The target is the Lj965 prophage protein from Lactobacillaceae: MDKLQLTDKQAHTLIHCLKNVLDTHSKTLSNGDRGKFTLESTRVENVPQYFQVDYMYDVDDIHINLMDLKTHHTLIRINLDTKFHNNSDGKVRGHRVEVFSVAEFEAKHDSFTHIKAYPFPYDGLNDTNDFLEAMQELLDYTNVHKQNRINIVIASDLDI

Our starting binder is a nanobody, numbered sequentially along its chain: QLQLVETGGGLVKPGGSLRLSCVVSGFTSNDATEAWVRQAPGKELEWVSSIILDAGLTYYEDSVKGRFTISTDNAKNTLYLQMSSLKPEDTAVYYCARYPNDFLREGEHHWGQGTQVTVSS

Predicted starting complex, target first:
Amino acid sequence: MDKLQLTDKQAHTLIHCLKNVLDTHSKTLSNGDRGKFTLESTRVENVPQYFQVDYMYDVDDIHINLMDLKTHHTLIRINLDTKFHNNSDGKVRGHRVEVFSVAEFEAKHDSFTHIKAYPFPYDGLNDTNDFLEAMQELLDYTNVHKQNRINIVIASDLDI
Amino acid sequence: QLQLVETGGGLVKPGGSLRLSCVVSGFTSNDATEAWVRQAPGKELEWVSSIILDAGLTYYEDSVKGRFTISTDNAKNTLYLQMSSLKPEDTAVYYCARYPNDFLREGEHHWGQGTQVTVSS
Repeated sequence: MDKLQLTDKQAHTLIHCLKNVLDTHSKTLSNGDRGKFTLESTRVENVPQYFQVDYMYDVDDIHINLMDLKTHHTLIRINLDTKFHNNSDGKVRGHRVEVFSVAEFEAKHDSFTHIKAYPFPYDGLNDTNDFLEAMQELLDYTNVHKQNRINIVIASDLDI
Repeated sequence: QLQLVETGGGLVKPGGSLRLSCVVSGFTSNDATEAWVRQAPGKELEWVSSIILDAGLTYYEDSVKGRFTISTDNAKNTLYLQMSSLKPEDTAVYYCARYPNDFLREGEHHWGQGTQVTVSS
């Protein structure tokens, strides 16, 4: 990728614009499971803007990502693990938020990396060890309407 | 190796129609978005239309909505763009593109070589 198809201002707008869940998503998660669902914004004139939330669930290994489906750039990602991210200006270890950054893309010079990591709390996003709380934090931060269309349950919580 | 090959371009008069084809070869899955992107002479790349394969969801740039139709034939691993009511402004090289809808494979974008569409009297 020789250049990004978004500016930081455009990415900020896409992160925070009002979004609706396109289709009802229901999933029971066991360790190692993944899932995804599609979001739609109708604020871009006559052309809808589509997004995908993609997630991975495991003990101490949670990832939730928001991608713009027009440019296929990651906008924001929550990582709840014990690993680290190499920013151009240092490492961020453990739980972190990764956010679209033109400046990081230019600093890395690898024609690929366009996300910069920050520790929690990040701009009102709060840390957690719980997948459902992390999903709620991301959906709130990214302005997703919560209309009973996202029904995710953790399998171990269903013990009877 | 994943490869994309466009065909169906050519010279057509204003108001005419063309159908572009993009054959996708190699490993494929429905966890992807396929798109048409065009570049007119001296202009930057312009997104035209996309299809989110697993949802079958299509969407279009405003200037082509109602004139162009994107579709797929999964049996042939082929992406189509049916173009009608063509205008001189539609003159461009048309590329097909494929993007994985998996954040772990971000940057694995694939492009065809392009096919020329010329709309002229």

All structures and binding effects here are model predictions, and experiments might show something different.

We begin with R to K at position 105, in the binder's CDR3 loop, where the arginine makes no lasting contact with the target. Taken on its own, this mutation is predicted to be binding-neutral, so the starting design remains the running best. The lysine finds no partner either, which probably explains the tie, although the binder's K65 and E106 lose some contacts.

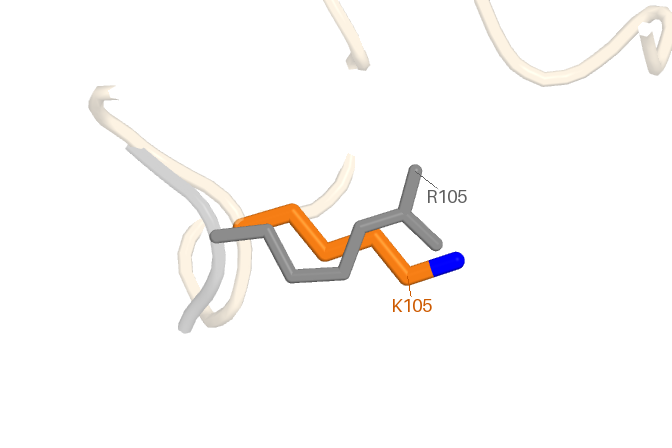
R to K at position 105, old side chain gray and new orange; target residues, blue in close-ups, are too distant to appear. The close-ups each come from a single predicted structure, whose polar contacts are dashed; a bond that most other predictions lack is treated as absent in the text.

The next variant combines Y to S at position 99 with H to E at position 109, both in CDR3. The tyrosine rests against the target's H72, while the histidine only grazes the target's M1, T71 and H72. This variant is predicted to bind better than the running best, and we carry both mutations forward. The serine still meets H72, and the glutamate brushes the target's Q5. A smaller residue may fit more comfortably beside H72, but we cannot credit either mutation alone.

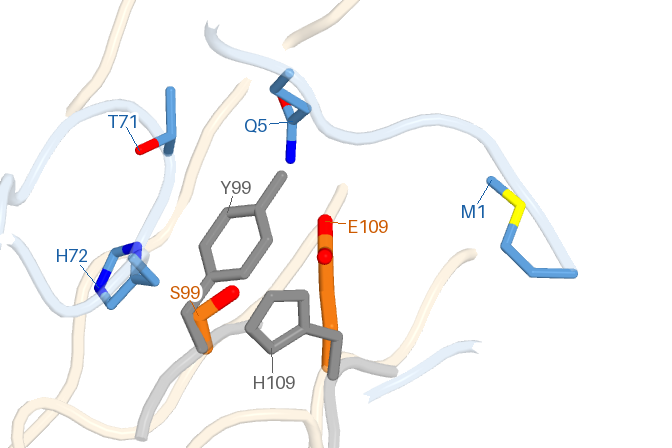
Y to S at position 99 and H to E at position 109, with target M1, Q5, T71 and H72.

Now take N to Y at position 101 with E to Q at position 106. The asparagine touches the target's L69 and hydrogen-bonds to H72, while its backbone bonds to K36 and Q52. The glutamate lies against the target's H73, T74 and H114, hydrogen-bonding to the latter two. We drop this variant: predicted binding is far worse. No reliable pose emerges, perhaps because both sets of hydrogen bonds are disturbed at once.

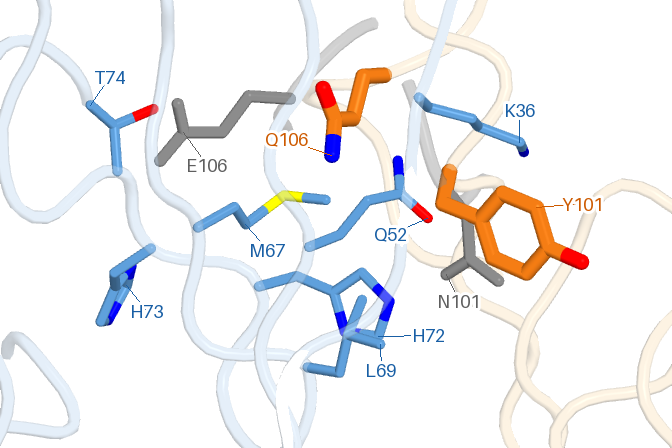
N to Y at position 101 and E to Q at position 106, overlaid on the earlier pose near target Q52, H72 and T74.

What about L to W at position 104? This CDR3 leucine makes a hydrophobic contact with the target's M56. Taken on its own, the mutation is predicted to disfavor binding strongly. The binder's placement becomes uncertain, suggesting that the much larger indole ring is hard to accommodate here.

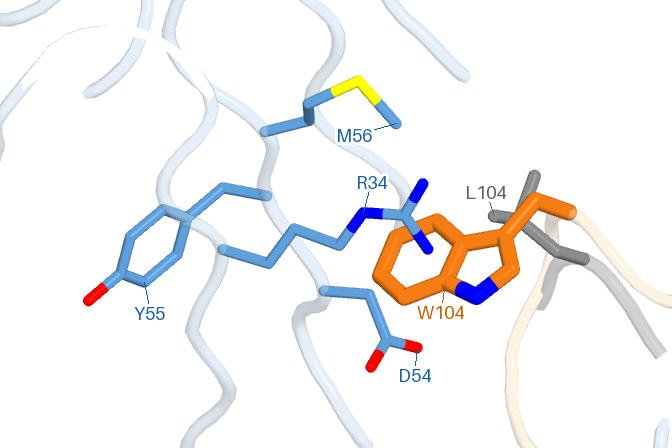
L to W at position 104, with target R34, D54, Y55 and M56.

Next come F to H at position 103 and E to D at position 106. The phenylalanine nestles among the target's D54, M56, N65 and R77, and the glutamate bonds to its T74 and H114. Against the target, this variant is expected to perform far worse than the running best. It has no dependable pose. A more polar ring, a shorter acid or both could be responsible.

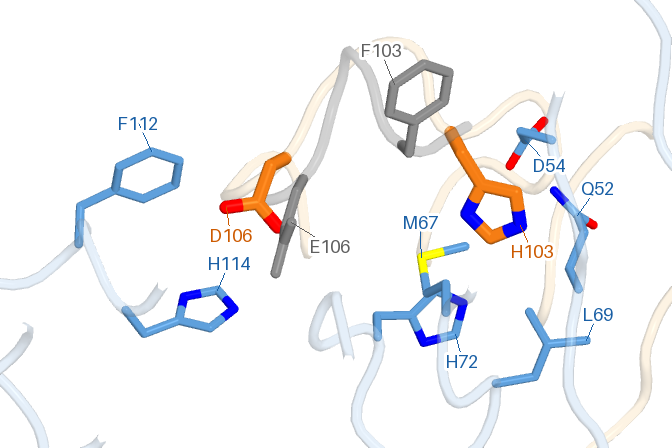
F to H at position 103 and E to D at position 106, overlaid on the earlier pose near target D54, M67 and H114.

Over in CDR1, we have T to H at position 33, where the threonine leans on the target's H72. This one is a drop, with much weaker computed binding. The model cannot place the binder with confidence; an imidazole ring may crowd a spot that suits the compact threonine.

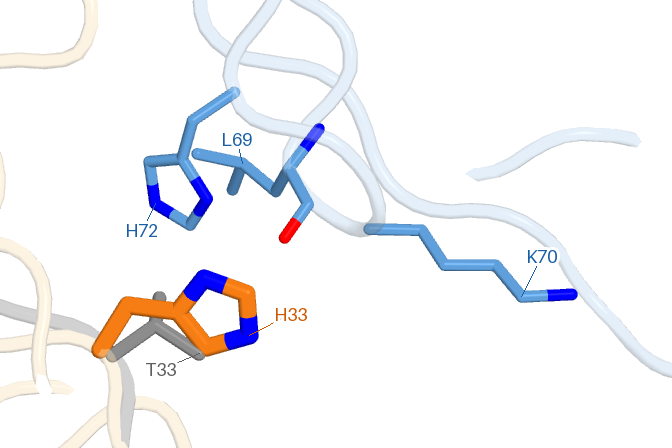
T to H at position 33, overlaid on the earlier pose near target L69, K70 and H72.

Back in CDR3, S to T at position 99 comes with E to D at position 106. The serine touches the target's H72, and the glutamate reaches its H73, T74 and H114. Taken together, these mutations are predicted to disfavor binding sharply, and no clear pose remains. Both variants with aspartate at 106 fare badly, hinting that glutamate's reach matters, though neither isolates that mutation.

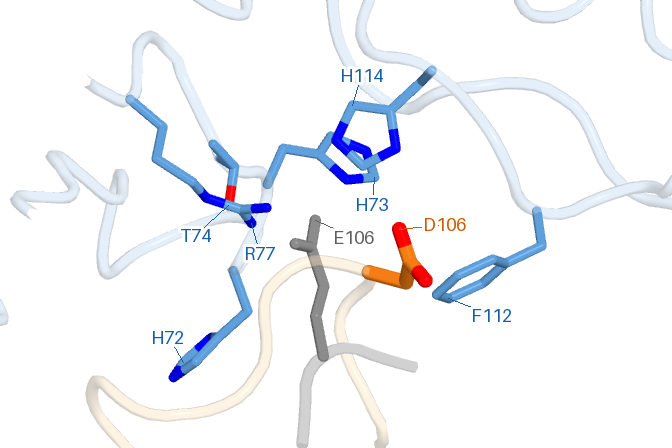
E to D at position 106, overlaid on the earlier pose near target H73, T74 and H114.

Consider D to N at position 102 with F to Y at position 103. The aspartate forms a salt bridge with the target's R34 but also sits near the like-charged D54; the phenylalanine contacts the patch around the target's M56. Modelled binding is far worse than for the running best, and the pose is unresolved. Losing the bridge may outweigh any relief from repulsion, or the added hydroxyl may not fit.

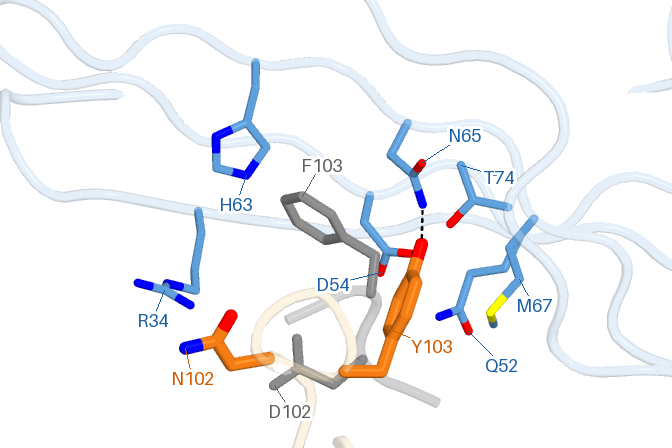
D to N at position 102 and F to Y at position 103, with target R34, D54 and N65.

Now we pair L to G at position 104 with R to K at position 105. The leucine touches the target's M56, and the arginine has no stable partner. We drop the pair, which is predicted to bind far worse and yields no trustworthy pose. Since the lysine was neutral in the starting design, suspicion falls on glycine, which removes a hydrophobic side chain and may loosen the loop.

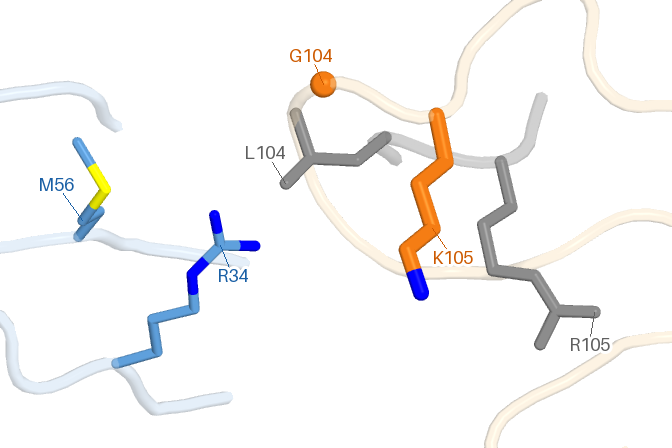
L to G at position 104 and R to K at position 105, with target R34 and M56.

The next variant has P to V at position 100 and F to M at position 103. The proline only skims the target's M67 and H72, while the phenylalanine sits against its D54, M56, N65 and R77. As a pair, the mutations are computed to disfavor binding heavily. With no settled pose, we can only suspect the loss of proline's rigidity, of the flat aromatic ring, or of both.

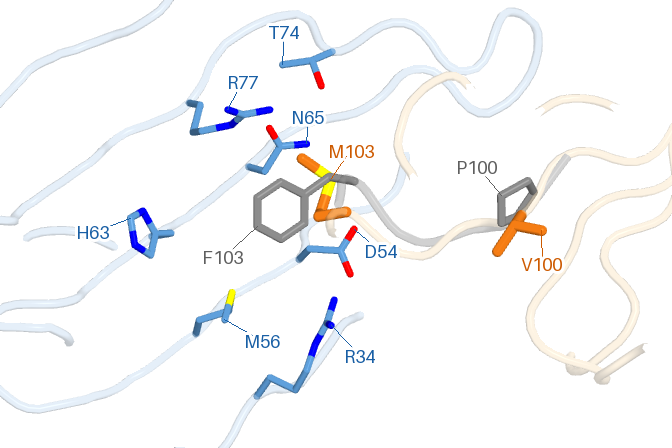
P to V at position 100 and F to M at position 103, overlaid on the earlier pose near target D54, M56 and R77.

Here is D to G at position 102, replacing the aspartate that pairs with the target's R34. Against the target, this variant is predicted to perform far worse than the running best. Its placement is uncertain. This time the position is isolated, although the cause could be either the missing charge or glycine's extra flexibility.

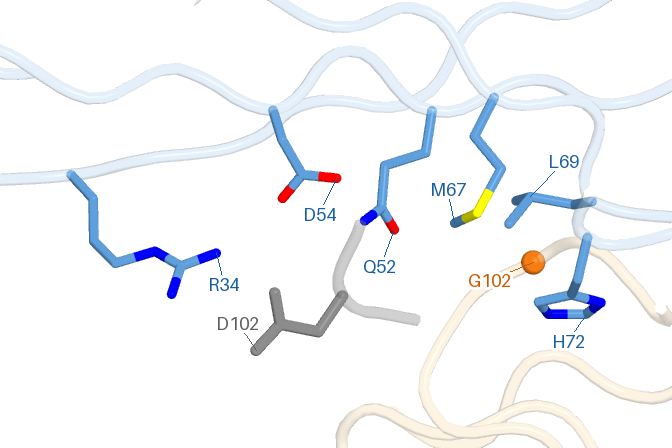
D to G at position 102, overlaid on the earlier pose near target R34, Q52 and D54.

Next door, F to Q at position 103 replaces the ring lying against the target's D54, M56, N65 and R77. It is a drop, expected to bind far more weakly. No convincing pose appears. A flexible, polar amide probably cannot supply the broad packing surface of phenylalanine.

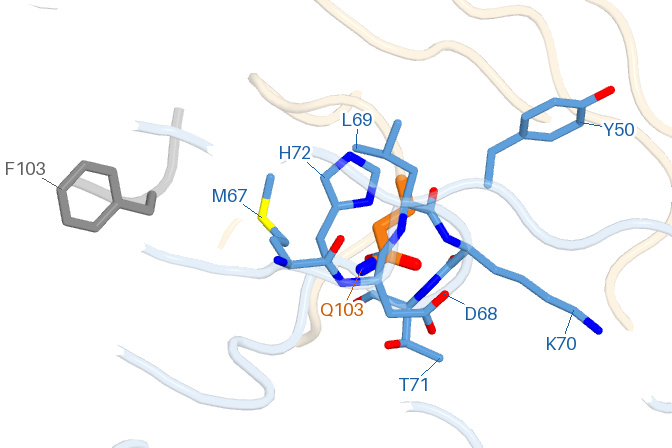
F to Q at position 103, overlaid on the earlier pose near target Y50, M67, L69 and H72.

Now try S to Q at position 99, where the serine touches the target's H72. Taken on its own, this mutation is predicted to disfavor binding, so serine stays. Yet the glutamine keeps that contact and adds a hydrogen bond to H72, and the binder's E106 gains a salt bridge with the target's R77. Meanwhile, contacts with the target's V47 and H73 disappear. The longer side chain may shift the fit, but the contacts do not clearly explain the result.

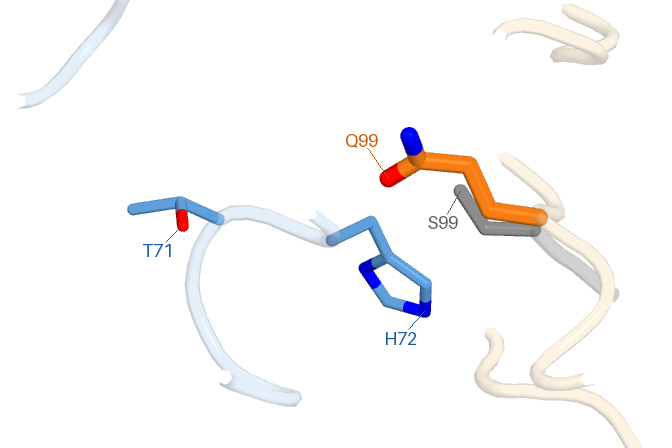
S to Q at position 99, with target T71 and H72.

Then we have L to R at position 57, in CDR2, with S to G at position 99. The leucine rests on the target's L22 and Y50, and the serine on its H72. In the prediction, this variant performs far worse than the running best and has no reliable placement. A charge on a hydrophobic patch could be costly, as could a more flexible CDR3.

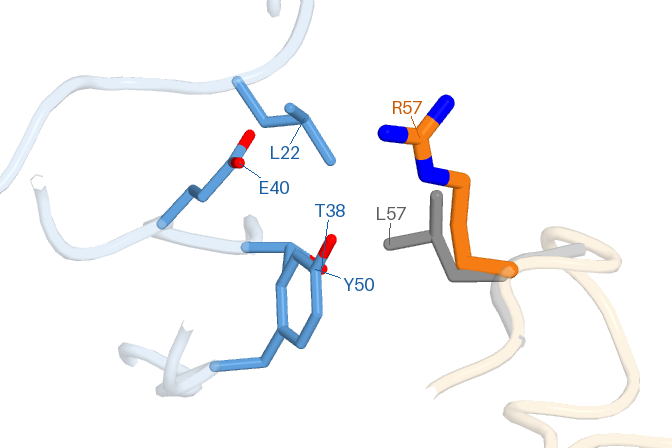
L to R at position 57, overlaid on the earlier pose near target L22, T38, E40 and Y50.

What happens with P to R at position 100? The proline makes only glancing contact with the target's M67 and H72. We drop this variant, since modelled binding is far worse. The pose is uncertain, so perhaps proline matters by shaping the loop, or perhaps the long, charged arginine cannot be accommodated.

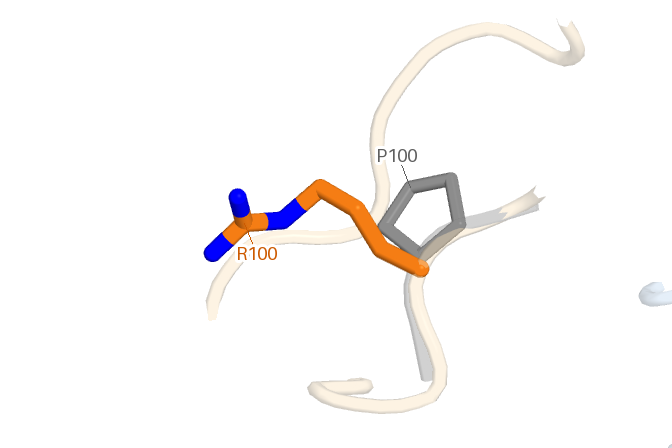
P to R at position 100, overlaid on the earlier pose, with no target residue close enough to draw.

Next is N to V at position 101, whose asparagine bonds to the target's H72, touches L69, and holds K36 and Q52 through its backbone. By itself, the mutation is predicted to disfavor binding strongly. No well-defined pose survives. Valine's side chain cannot hydrogen-bond, and its branching may also strain this part of the loop.

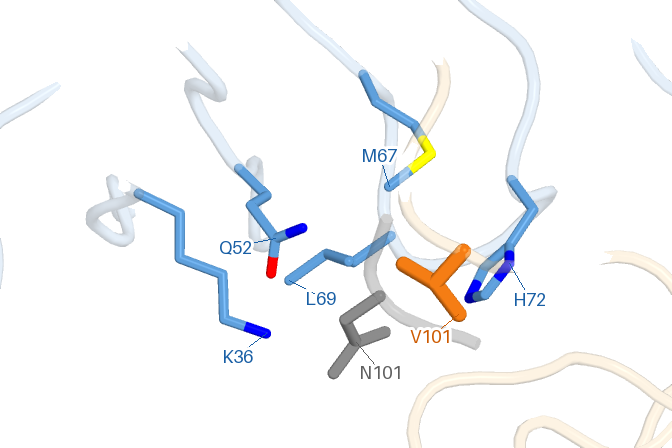
N to V at position 101, with target K36, Q52, L69 and H72.

In CDR2, we turn to Y to W at position 59, where the tyrosine lies against the target's Y50. Against the target, this variant is predicted to perform better than the running best, and it takes over that role. The tryptophan keeps Y50 and also reaches the target's P48, L69 and K70. Its broader ring probably covers this largely nonpolar surface well enough to offset two losses: the binder's W47 leaves the target's V47, and the binder's D54 loses its salt bridge to the target's K36.

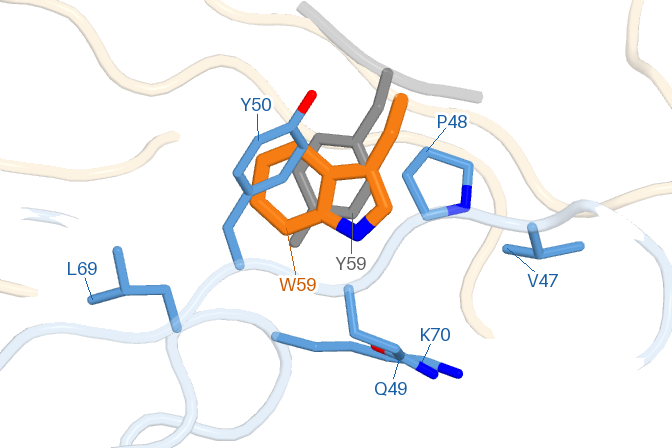
Y to W at position 59, with target P48, Y50, L69 and K70.

From there, we combine W to L at position 59 with N to T at position 101. The tryptophan spans the patch we just met, and the asparagine bonds to the target's K36, Q52 and H72. This is a drop, with weaker predicted binding. The leucine reaches only Y50; the threonine keeps the backbone bond to Q52 and touches L69, but loses K36 and H72. Either loss could outweigh the bonds regained by the binder's T33 and D54.

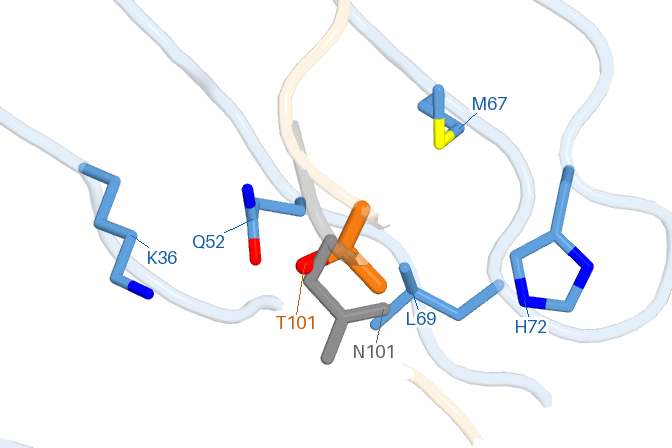
N to T at position 101, with target K36, Q52, L69 and H72.

So the best design overall carries Y to W at position 59, Y to S at position 99 and H to E at position 109. It is predicted to bind far better than the start, with a confidently modelled interface.

Here is its sequence: QLQLVETGGGLVKPGGSLRLSCVVSGFTSNDATEAWVRQAPGKELEWVSSIILDAGLTWYEDSVKGRFTISTDNAKNTLYLQMSSLKPEDTAVYYCARSPNDFLREGEEHWGQGTQVTVSS

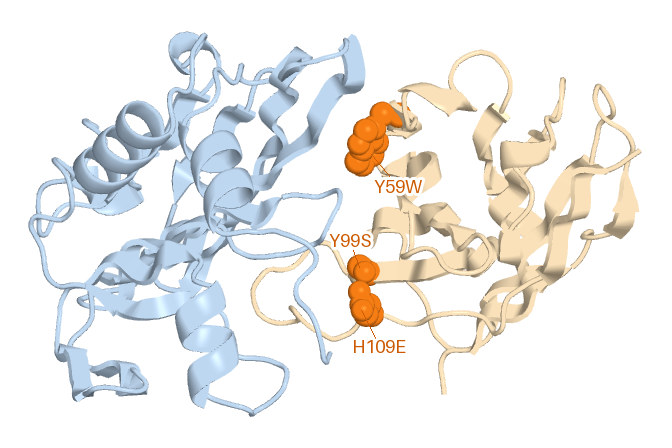
The final complex, target pale blue and binder pale orange, with side chains that differ from the start as orange spheres.

What does this target want from a binder? In CDR2, the predictions favor hydrophobic coverage: a broad aromatic at 59, alongside I52 and L57, around the target's Y50. Beside the target's H72, they favor compact residues, T33 and S99, although serine's gain is never separated from that of E109. The binder's D31 and E44 add modelled salt bridges to the target's K36 and K3, but their importance is untested.

In CDR3, the predictions favor keeping proline at 100, a hydrogen-bonding asparagine at 101, and an acid at 102 facing the target's R34. They also favor phenylalanine at 103 and leucine at 104 against the target's M56, and probably glutamate at 106 to reach its T74 and H114. They argue against extra bulk at 33 or 104, glycine in the middle of the loop, and trading the ring at 103 for a polar side chain. Added size pays off in these models at position 59, where there is more target surface within reach.